# Residue replacements in a minibinder against an archaeal Toprim domain-containing protein

The target was a Toprim domain-containing protein from Archaea.

Target sequence: MNDEKFLSLLDSLIEINENTPVIVEGIRDEKALRKIGLKGKIIIFNRGKSLYDFSEIISNLYNEVIILFDNDRRGRYLTRYVSRILESKGVRVNLEYRDFIFSMLEMKGIEEISTFYEESIERRINGKRRRMQ

Starting binder sequence: MRRRFAFMSEERLRAFFERMFRRYGRYRRRGGTSSSSPQFFKLLLKITPSESLRAFIEEFLREAQ

Modelled complex:
Amino acid sequence: MNDEKFLSLLDSLIEINENTPVIVEGIRDEKALRKIGLKGKIIIFNRGKSLYDFSEIISNLYNEVIILFDNDRRGRYLTRYVSRILESKGVRVNLEYRDFIFSMLEMKGIEEISTFYEESIERRINGKRRRMQ
Amino acid sequence: MRRRFAFMSEERLRAFFERMFRRYGRYRRRGGTSSSSPQFFKLLLKITPSESLRAFIEEFLREAQ
């Protein structure tokens, strides 16, 4: 079922985050990702800096990043421009997790991901209980 | 109504993955390396329901190596 595919995606994201930073728009996105089990580096976009300055700082620290900005007008704008700048500086930008998450889920922002996770876990548990009755 | 997974037919999934693989392929042709993208593609092999999609992903991964 789609729940198991989603849970497998999250396991993969948790694993790769051990060695690869994830970039998000805000603190609520970070909190949601921590709640589902990400333990690696999570970088919050700094609204006090230009896109170029933010991206330049990242490029000096990392060779590869995962971008998880929201799927609204602002999030898509940030994704396009931050990715372009980072790639111009030799940084590998992984958009695959973001693109698959937003293709798979009717989700507006990354902060909602913990709710989707909890619902998928609950459906798995309820499925087991029904079979045992 | 409760939140739902988006519906994706096999044709839409294939088109979606083709776009992802083309972007990654262009990066690799410029000499780029990545640890995260191959891990994502291995995930796709694990979860795809279709033999034709699996074969497509497997062939792409061989070319990327």

All structures and binding outcomes described here were predicted by computation, and none was measured.

## Design 1: R to E at position 30, S to A at position 34

Binder R30, in the first helix, had no steady target contact, while S34, in the following loop, hydrogen-bonded to target E64 and lay against target R92. When binding was examined with both replaced, the predicted result was a large loss relative to the starting binder, which remained the incumbent.

No reliable bound arrangement emerged. Alanine lacks serine's hydroxyl, and glutamate reverses the charge at position 30, so either replacement could have been responsible.

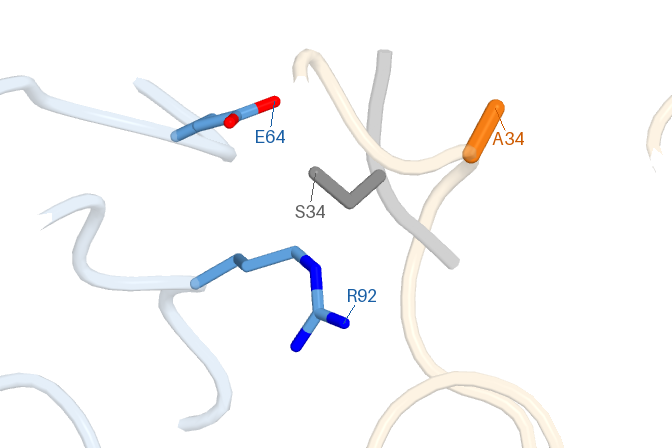
S to A at binder position 34 beside target E64 and R92, with the old side chain gray, the new one orange and target residues blue. Throughout, dashed lines are the polar contacts of just the one model drawn; some don't hold up in repeat predictions, and the text doesn't count them.

## Design 2: Y to E at position 27, S to L at position 37

Binder Y27 rested against target R92, and S37, in the second helix, hydrogen-bonded to target R92 and E96. The predicted grip of this variant loosened sharply, and neither replacement was retained.

The binder could not be placed with confidence. Both original residues engaged target R92, so losing support around that arginine was a plausible cause.

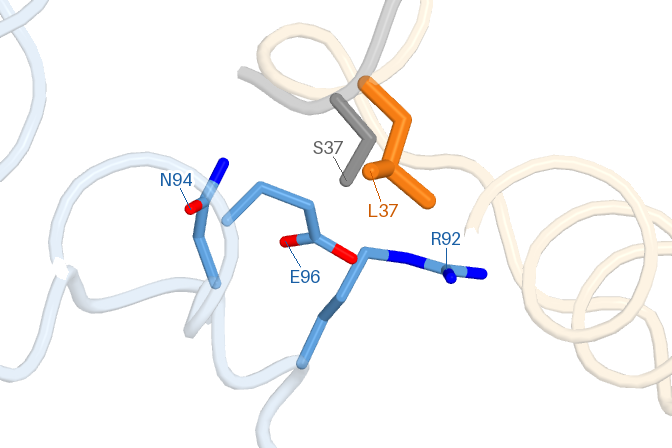
S to L at binder position 37, with target R92, N94 and E96.

## Design 3: M to I at position 8, R to E at position 30

Binder M8, in the N-terminal loop, touched target S103, whereas R30 had no lasting partner on the target. The variant was dropped because it was predicted to bind far worse.

Its position on the target was uncertain. Sharing glutamate at position 30 with design 1 cast suspicion on that replacement, but it was never tested alone.

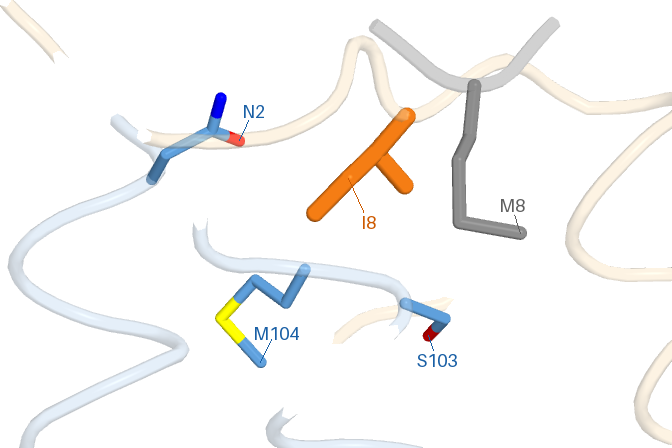
M to I at binder position 8, overlaid on the earlier design's pose, with target N2, S103 and M104.

## Design 4: M to N at position 20

Binder M20, in the first helix, packed against target E96. Compared with the incumbent, the asparagine variant was computed to bind worse and was set aside.

N20 still touched target E96, and binder M8 gained a contact with target F100, so the contacts did not explain the decline. A shorter, polar side chain may have filled the space less well.

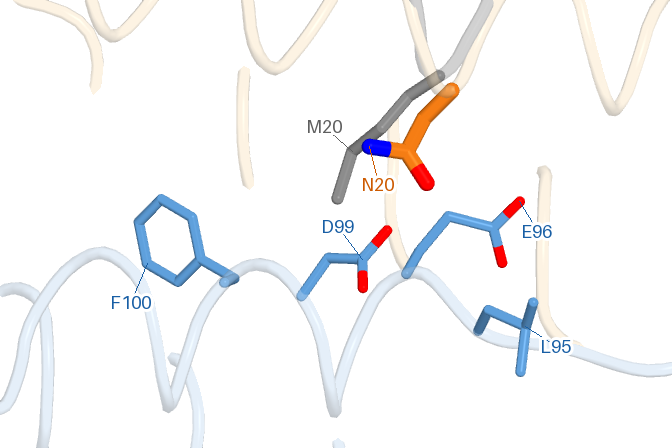
M to N at binder position 20, with target L95, E96, D99 and F100.

## Design 5: A to G at position 6

Binder A6 lay against target M104, and their backbones shared a hydrogen bond. The binding prediction for the glycine variant showed a large loss, leaving the incumbent in place.

No dependable complex was obtained. Glycine can form the same backbone bond, which suggested that alanine's methyl group mattered, through packing or by restraining the loop.

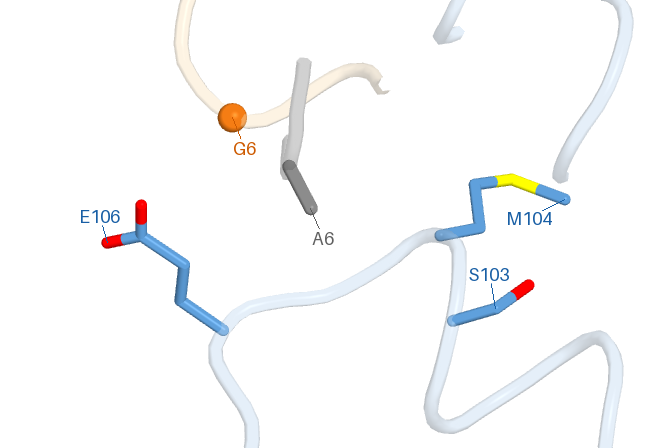
A to G at binder position 6, overlaid on the earlier design's pose, with target S103, M104 and E106.

## Design 6: Y to D at position 27, S to E at position 36

Binder Y27 contacted target R92, while S36 hydrogen-bonded to target E64 and N94 and sat against target I16. The modelled hold on the target weakened greatly, and the pair was discarded.

The binding geometry was unresolved. Glutamate at position 36 would probably have brought a negative charge close to target E64, although removing the ring at position 27 could also have contributed.

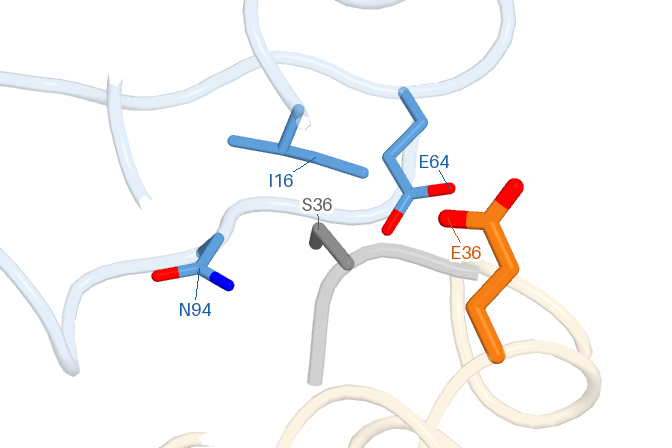
S to E at binder position 36, overlaid on the earlier design's pose, with target I16, E64 and N94.

## Design 7: S to V at position 37

This replacement removed the hydroxyl of binder S37, the hydrogen-bonding partner of target R92 and E96. The variant was rejected, with far poorer predicted binding.

New contacts could not be assigned reliably. Valine is branched and its side chain cannot form hydrogen bonds, so lost bonding or crowding was the likely cause. The same could have applied to leucine in design 2.

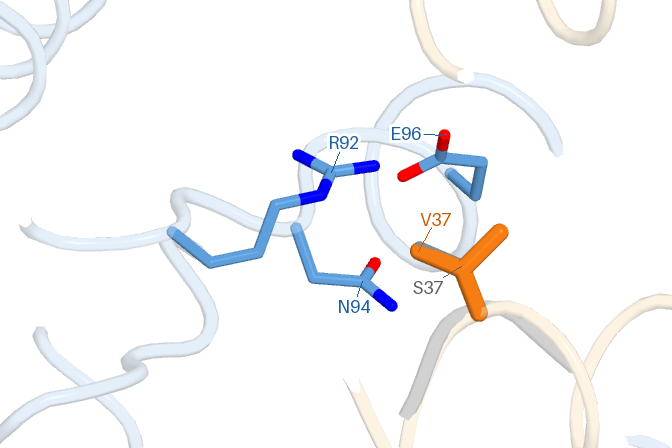
S to V at binder position 37, with target R92, N94 and E96.

## Design 8: S to Y at position 36

Binder S36 sat among target I16, E64 and N94, bonding to E64 through both backbone and side chain. Against the incumbent, the tyrosine variant was predicted to bind far worse and was not kept.

It settled into no convincing orientation. Tyrosine carries its hydroxyl at the far end of a large ring, and this site probably suited a short polar side chain.

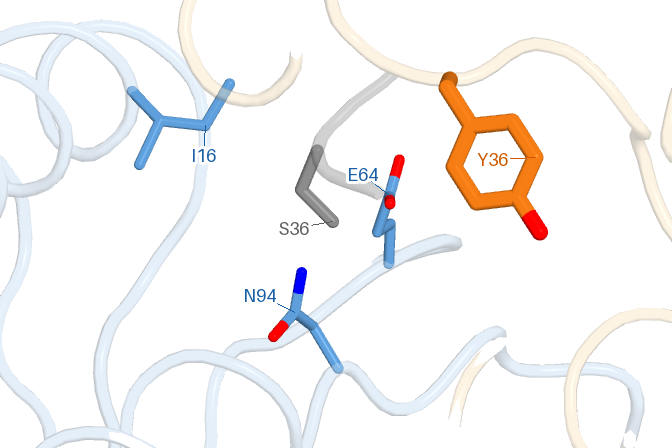
S to Y at binder position 36, overlaid on the earlier design's pose, with target I16, E64 and N94.

## Design 9: Q to M at position 39, K to T at position 46

Binder Q39 hydrogen-bonded to target E15 and the backbone of target S12, and also touched target I16. Binder K46 only grazed target S8. Binding was assessed with both replacements, and the computed result was a large loss, so the incumbent stood.

The complex was poorly defined. Losing the glutamine amide seemed the likelier cause, given how little K46 contacted, but the effects were not separated.

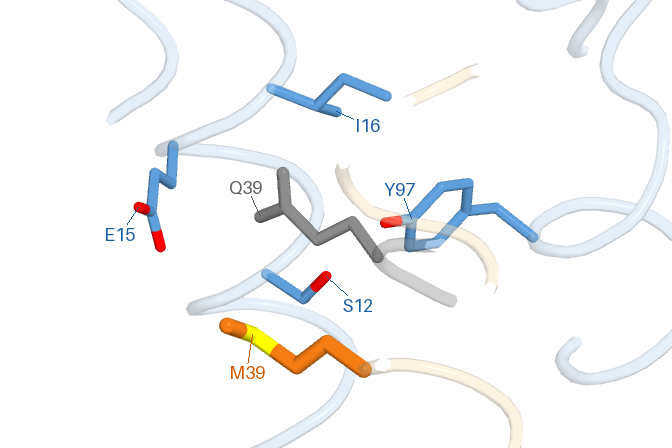
Q to M at binder position 39, with target S12, E15, I16 and Y97.

## Design 10: F to W at position 16, R to E at position 23

Binder F16 lay across target D99, F100 and S103. Binder R23 formed a salt bridge with target E87, bonded to the backbone of target V93 and touched target L95, despite the like charge of target R92 nearby. The predicted grip slackened markedly, and the design was abandoned.

No trustworthy placement was found. Glutamate may have turned attraction to target E87 into repulsion, and tryptophan may have been too bulky.

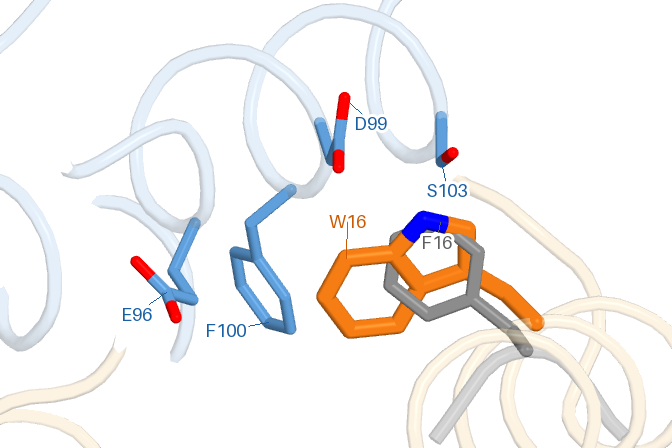
F to W at binder position 16, with target E96, D99, F100 and S103.

## Design 11: M to I at position 20, L to Q at position 43

Binder M20 touched target E96, and L43 nestled against target S8, L9 and S12. This variant was dropped, as it was expected to bind far worse.

Its bound arrangement remained unclear. Glutamine would have put a polar amide against nonpolar target L9, while isoleucine lacks methionine's reach. Either might have disrupted packing.

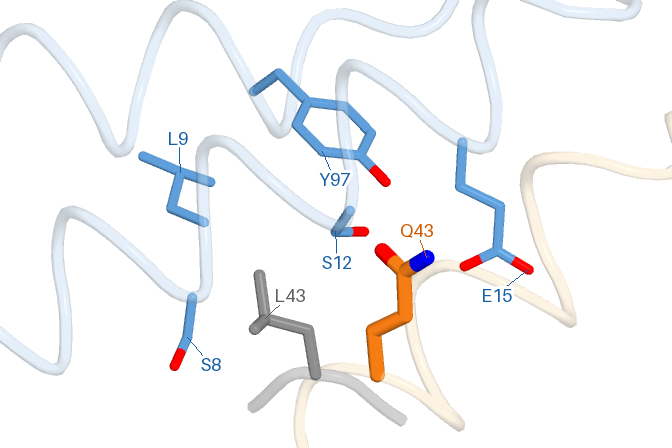
L to Q at binder position 43, overlaid on the earlier design's pose, with target S8, L9, S12, E15 and Y97.

## Design 12: F to P at position 40

The ring of binder F40 sat among target L9, E96, Y97 and F100. Relative to the incumbent, modelled binding was far worse with proline, which was not adopted.

The prediction gave no credible interface. Proline removes both the aromatic surface and a backbone hydrogen-bond donor, so it probably emptied a largely hydrophobic site and may also have distorted the second helix.

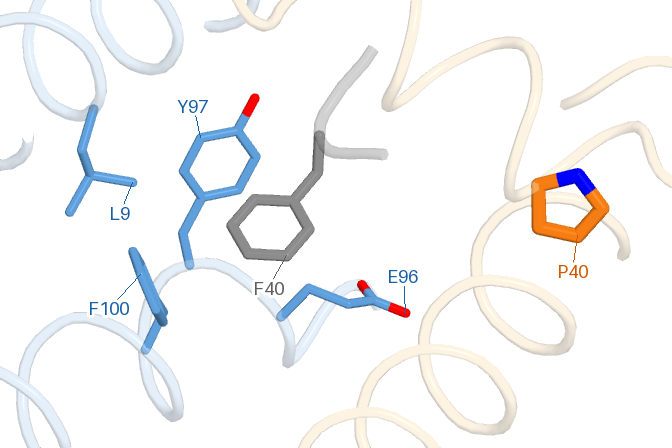
F to P at binder position 40, overlaid on the earlier design's pose, with target L9, E96, Y97 and F100.

## Design 13: S to N at position 37

Here an amide replaced the hydroxyl of binder S37, which had bonded to target R92 and E96. The predicted effect on binding was a large loss, and the starting binder remained the incumbent.

The variant could not be positioned reliably. Asparagine can form hydrogen bonds, so polarity alone appeared insufficient. Together with the valine and leucine designs, this pointed to a need for serine's small size and particular geometry.

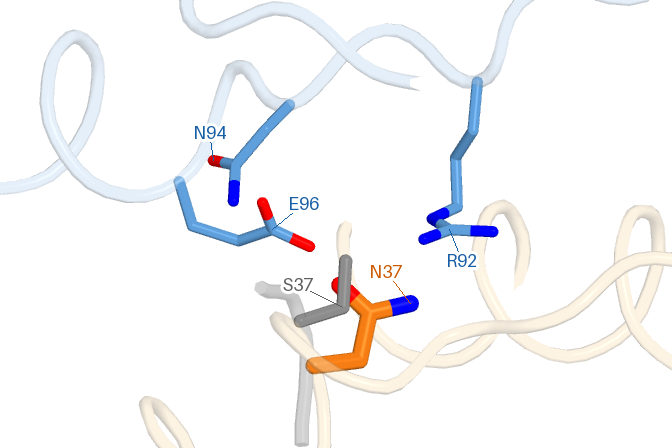
S to N at binder position 37, with target R92, N94 and E96.

## Design 14: R to K at position 3, F to I at position 16

Binder R3, in the N-terminal loop, touched only target F116, while F16 covered target D99, F100 and S103. The predicted grip tightened greatly, and this variant became the incumbent.

K3 formed a salt bridge with target E112, packed along target T115, F116 and E119, and hydrogen-bonded to E119 through its own backbone. Binder I16 merely brushed target S103. Because lysine and arginine carry the same charge, any benefit at position 3 probably came from fit against this acidic helix. The smaller residue at position 16 may also have let the binder settle differently, and neither replacement could be credited alone.

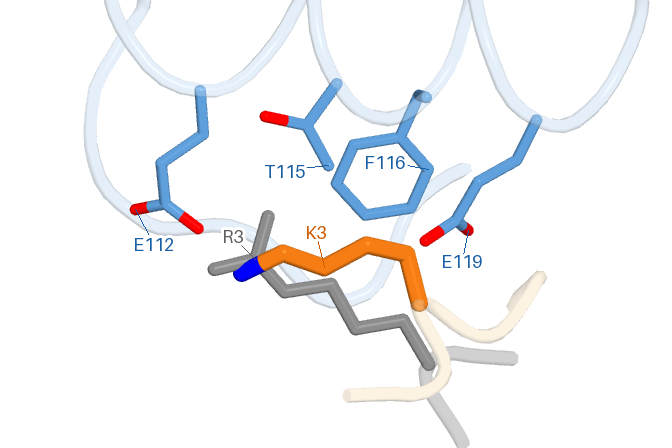
R to K at binder position 3, with target E112, T115, F116 and E119.

## Design 15: S to R at position 35

Binder S35, at the start of the second helix, hydrogen-bonded to target E64 through backbone and side chain. The arginine variant was kept because it was predicted to bind better, giving an incumbent with K3, I16 and R35.

R35 preserved the backbone bond to target E64 and lay against that residue, while adding hydrogen bonds to target N63 and the backbone of target N19. Binder Q39 also gained a bond to the side chain of target S12. Arginine's length probably reached partners unavailable to serine, outweighing the lost hydroxyl.

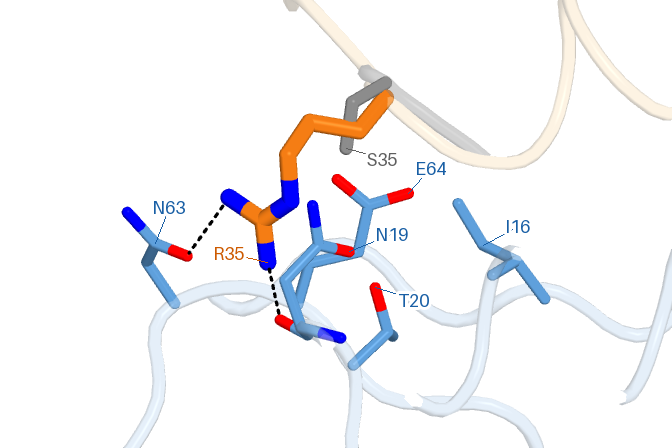
S to R at binder position 35, with target I16, N19, T20, N63 and E64.

## Design 16: A to G at position 6, I to F at position 16

Binder A6 packed against target M104 and bonded to its backbone, while binder I16 made only glancing contact with target S103. Set against the incumbent, the variant was computed to bind far worse, and both replacements were discarded.

G6 kept the backbone bond but lost the packing, and F16 regained its original contacts. Binder K3 lost its salt bridge to target E112 and its contact with T115, while picking up target E106. Binder F17 no longer touched target F100. Design 5 made glycine a plausible cause, although the restored phenylalanine could have contributed.

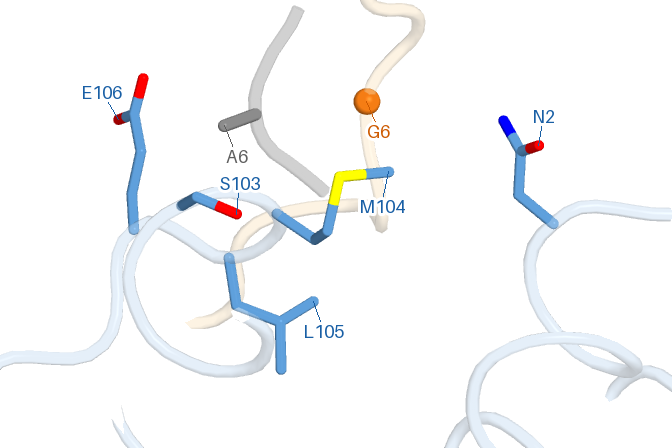
A to G at binder position 6, with target N2, S103, M104, L105 and E106.

## Design 17: L to F at position 43

Binder L43 contacted S8, L9 and S12 on the target's N-terminal helix. When the phenylalanine variant was examined, predicted binding showed a large loss, and leucine was retained.

F43 still touched target S8 and L9 but exchanged S12 for F100. Binder R35 lost its bond to target N63 and its packing against E64, and binder Q39 lost its bond to the backbone of target S12. The larger ring probably shifted the second helix away from these partners.

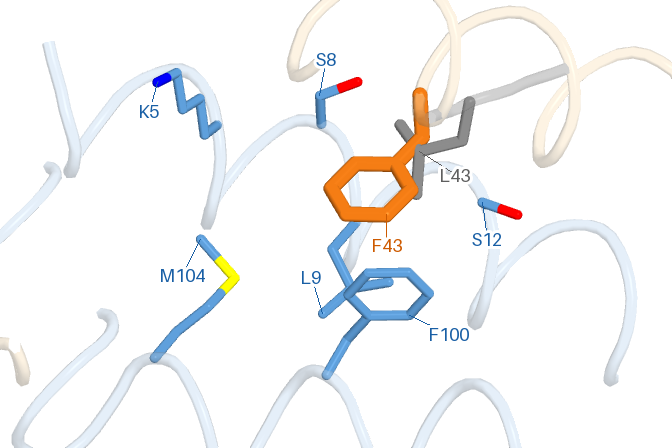
L to F at binder position 43, with target K5, S8, L9, S12, F100 and M104.

## Design 18: Y to E at position 27

Binder Y27, in the first helix, leaned on target R92. With glutamate there, the modelled grip loosened sharply, and the incumbent was unchanged.

No well-defined complex emerged, even though glutamate could in principle pair with arginine. The tyrosine ring probably offered packing that an opposite charge could not replace, consistent with the acidic replacements at this position in designs 2 and 6.

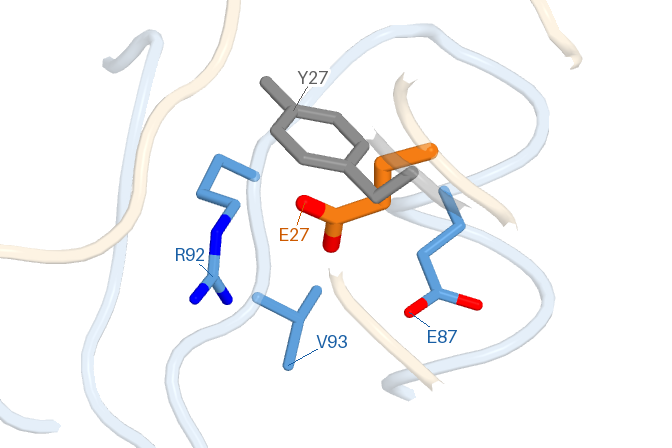
Y to E at binder position 27, with target E87, R92 and V93.

## The resulting binder and the target's preferences

Design 15 was the best overall and was predicted to bind far better than the starting binder, with a confidently modelled interface. It carried R to K at position 3, F to I at position 16 and S to R at position 35.

Final binder sequence: MRKRFAFMSEERLRAIFERMFRRYGRYRRRGGTSRSSPQFFKLLLKITPSESLRAFIEEFLREAQ

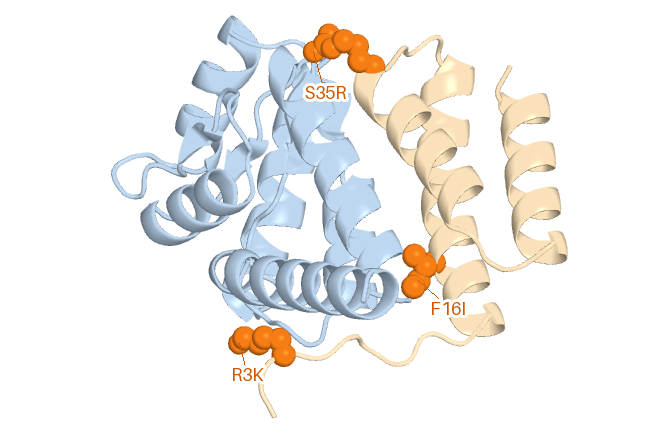
The whole final complex, with the target pale blue, the binder pale orange and side chains that differ from the start as orange spheres.

In the binder's N-terminal loop, the predictions favored backbone pairing of R4 and A6 with target E106 and M104, with alanine rather than glycine at position 6. They also favored lysine at position 3, beside target E112, in combination with isoleucine at position 16. In the first helix, methionine was preferred to asparagine at position 20, and tyrosine to glutamate at position 27. Binder R23 supplied a positive charge for target E87 and E96, though it was never replaced alone.

Along the second helix, the predictions favored a long hydrogen-bond donor at position 35 and small serines at positions 36 and 37, facing target E64, R92, N94 and E96. Farther along, the best design kept an amide at position 39, an aromatic ring at position 40 and leucine at position 43, the last two meeting target L9. The clearest things to avoid were glycine at position 6, an acid at position 27, larger side chains at positions 36 and 37, proline at position 40 and phenylalanine at position 43.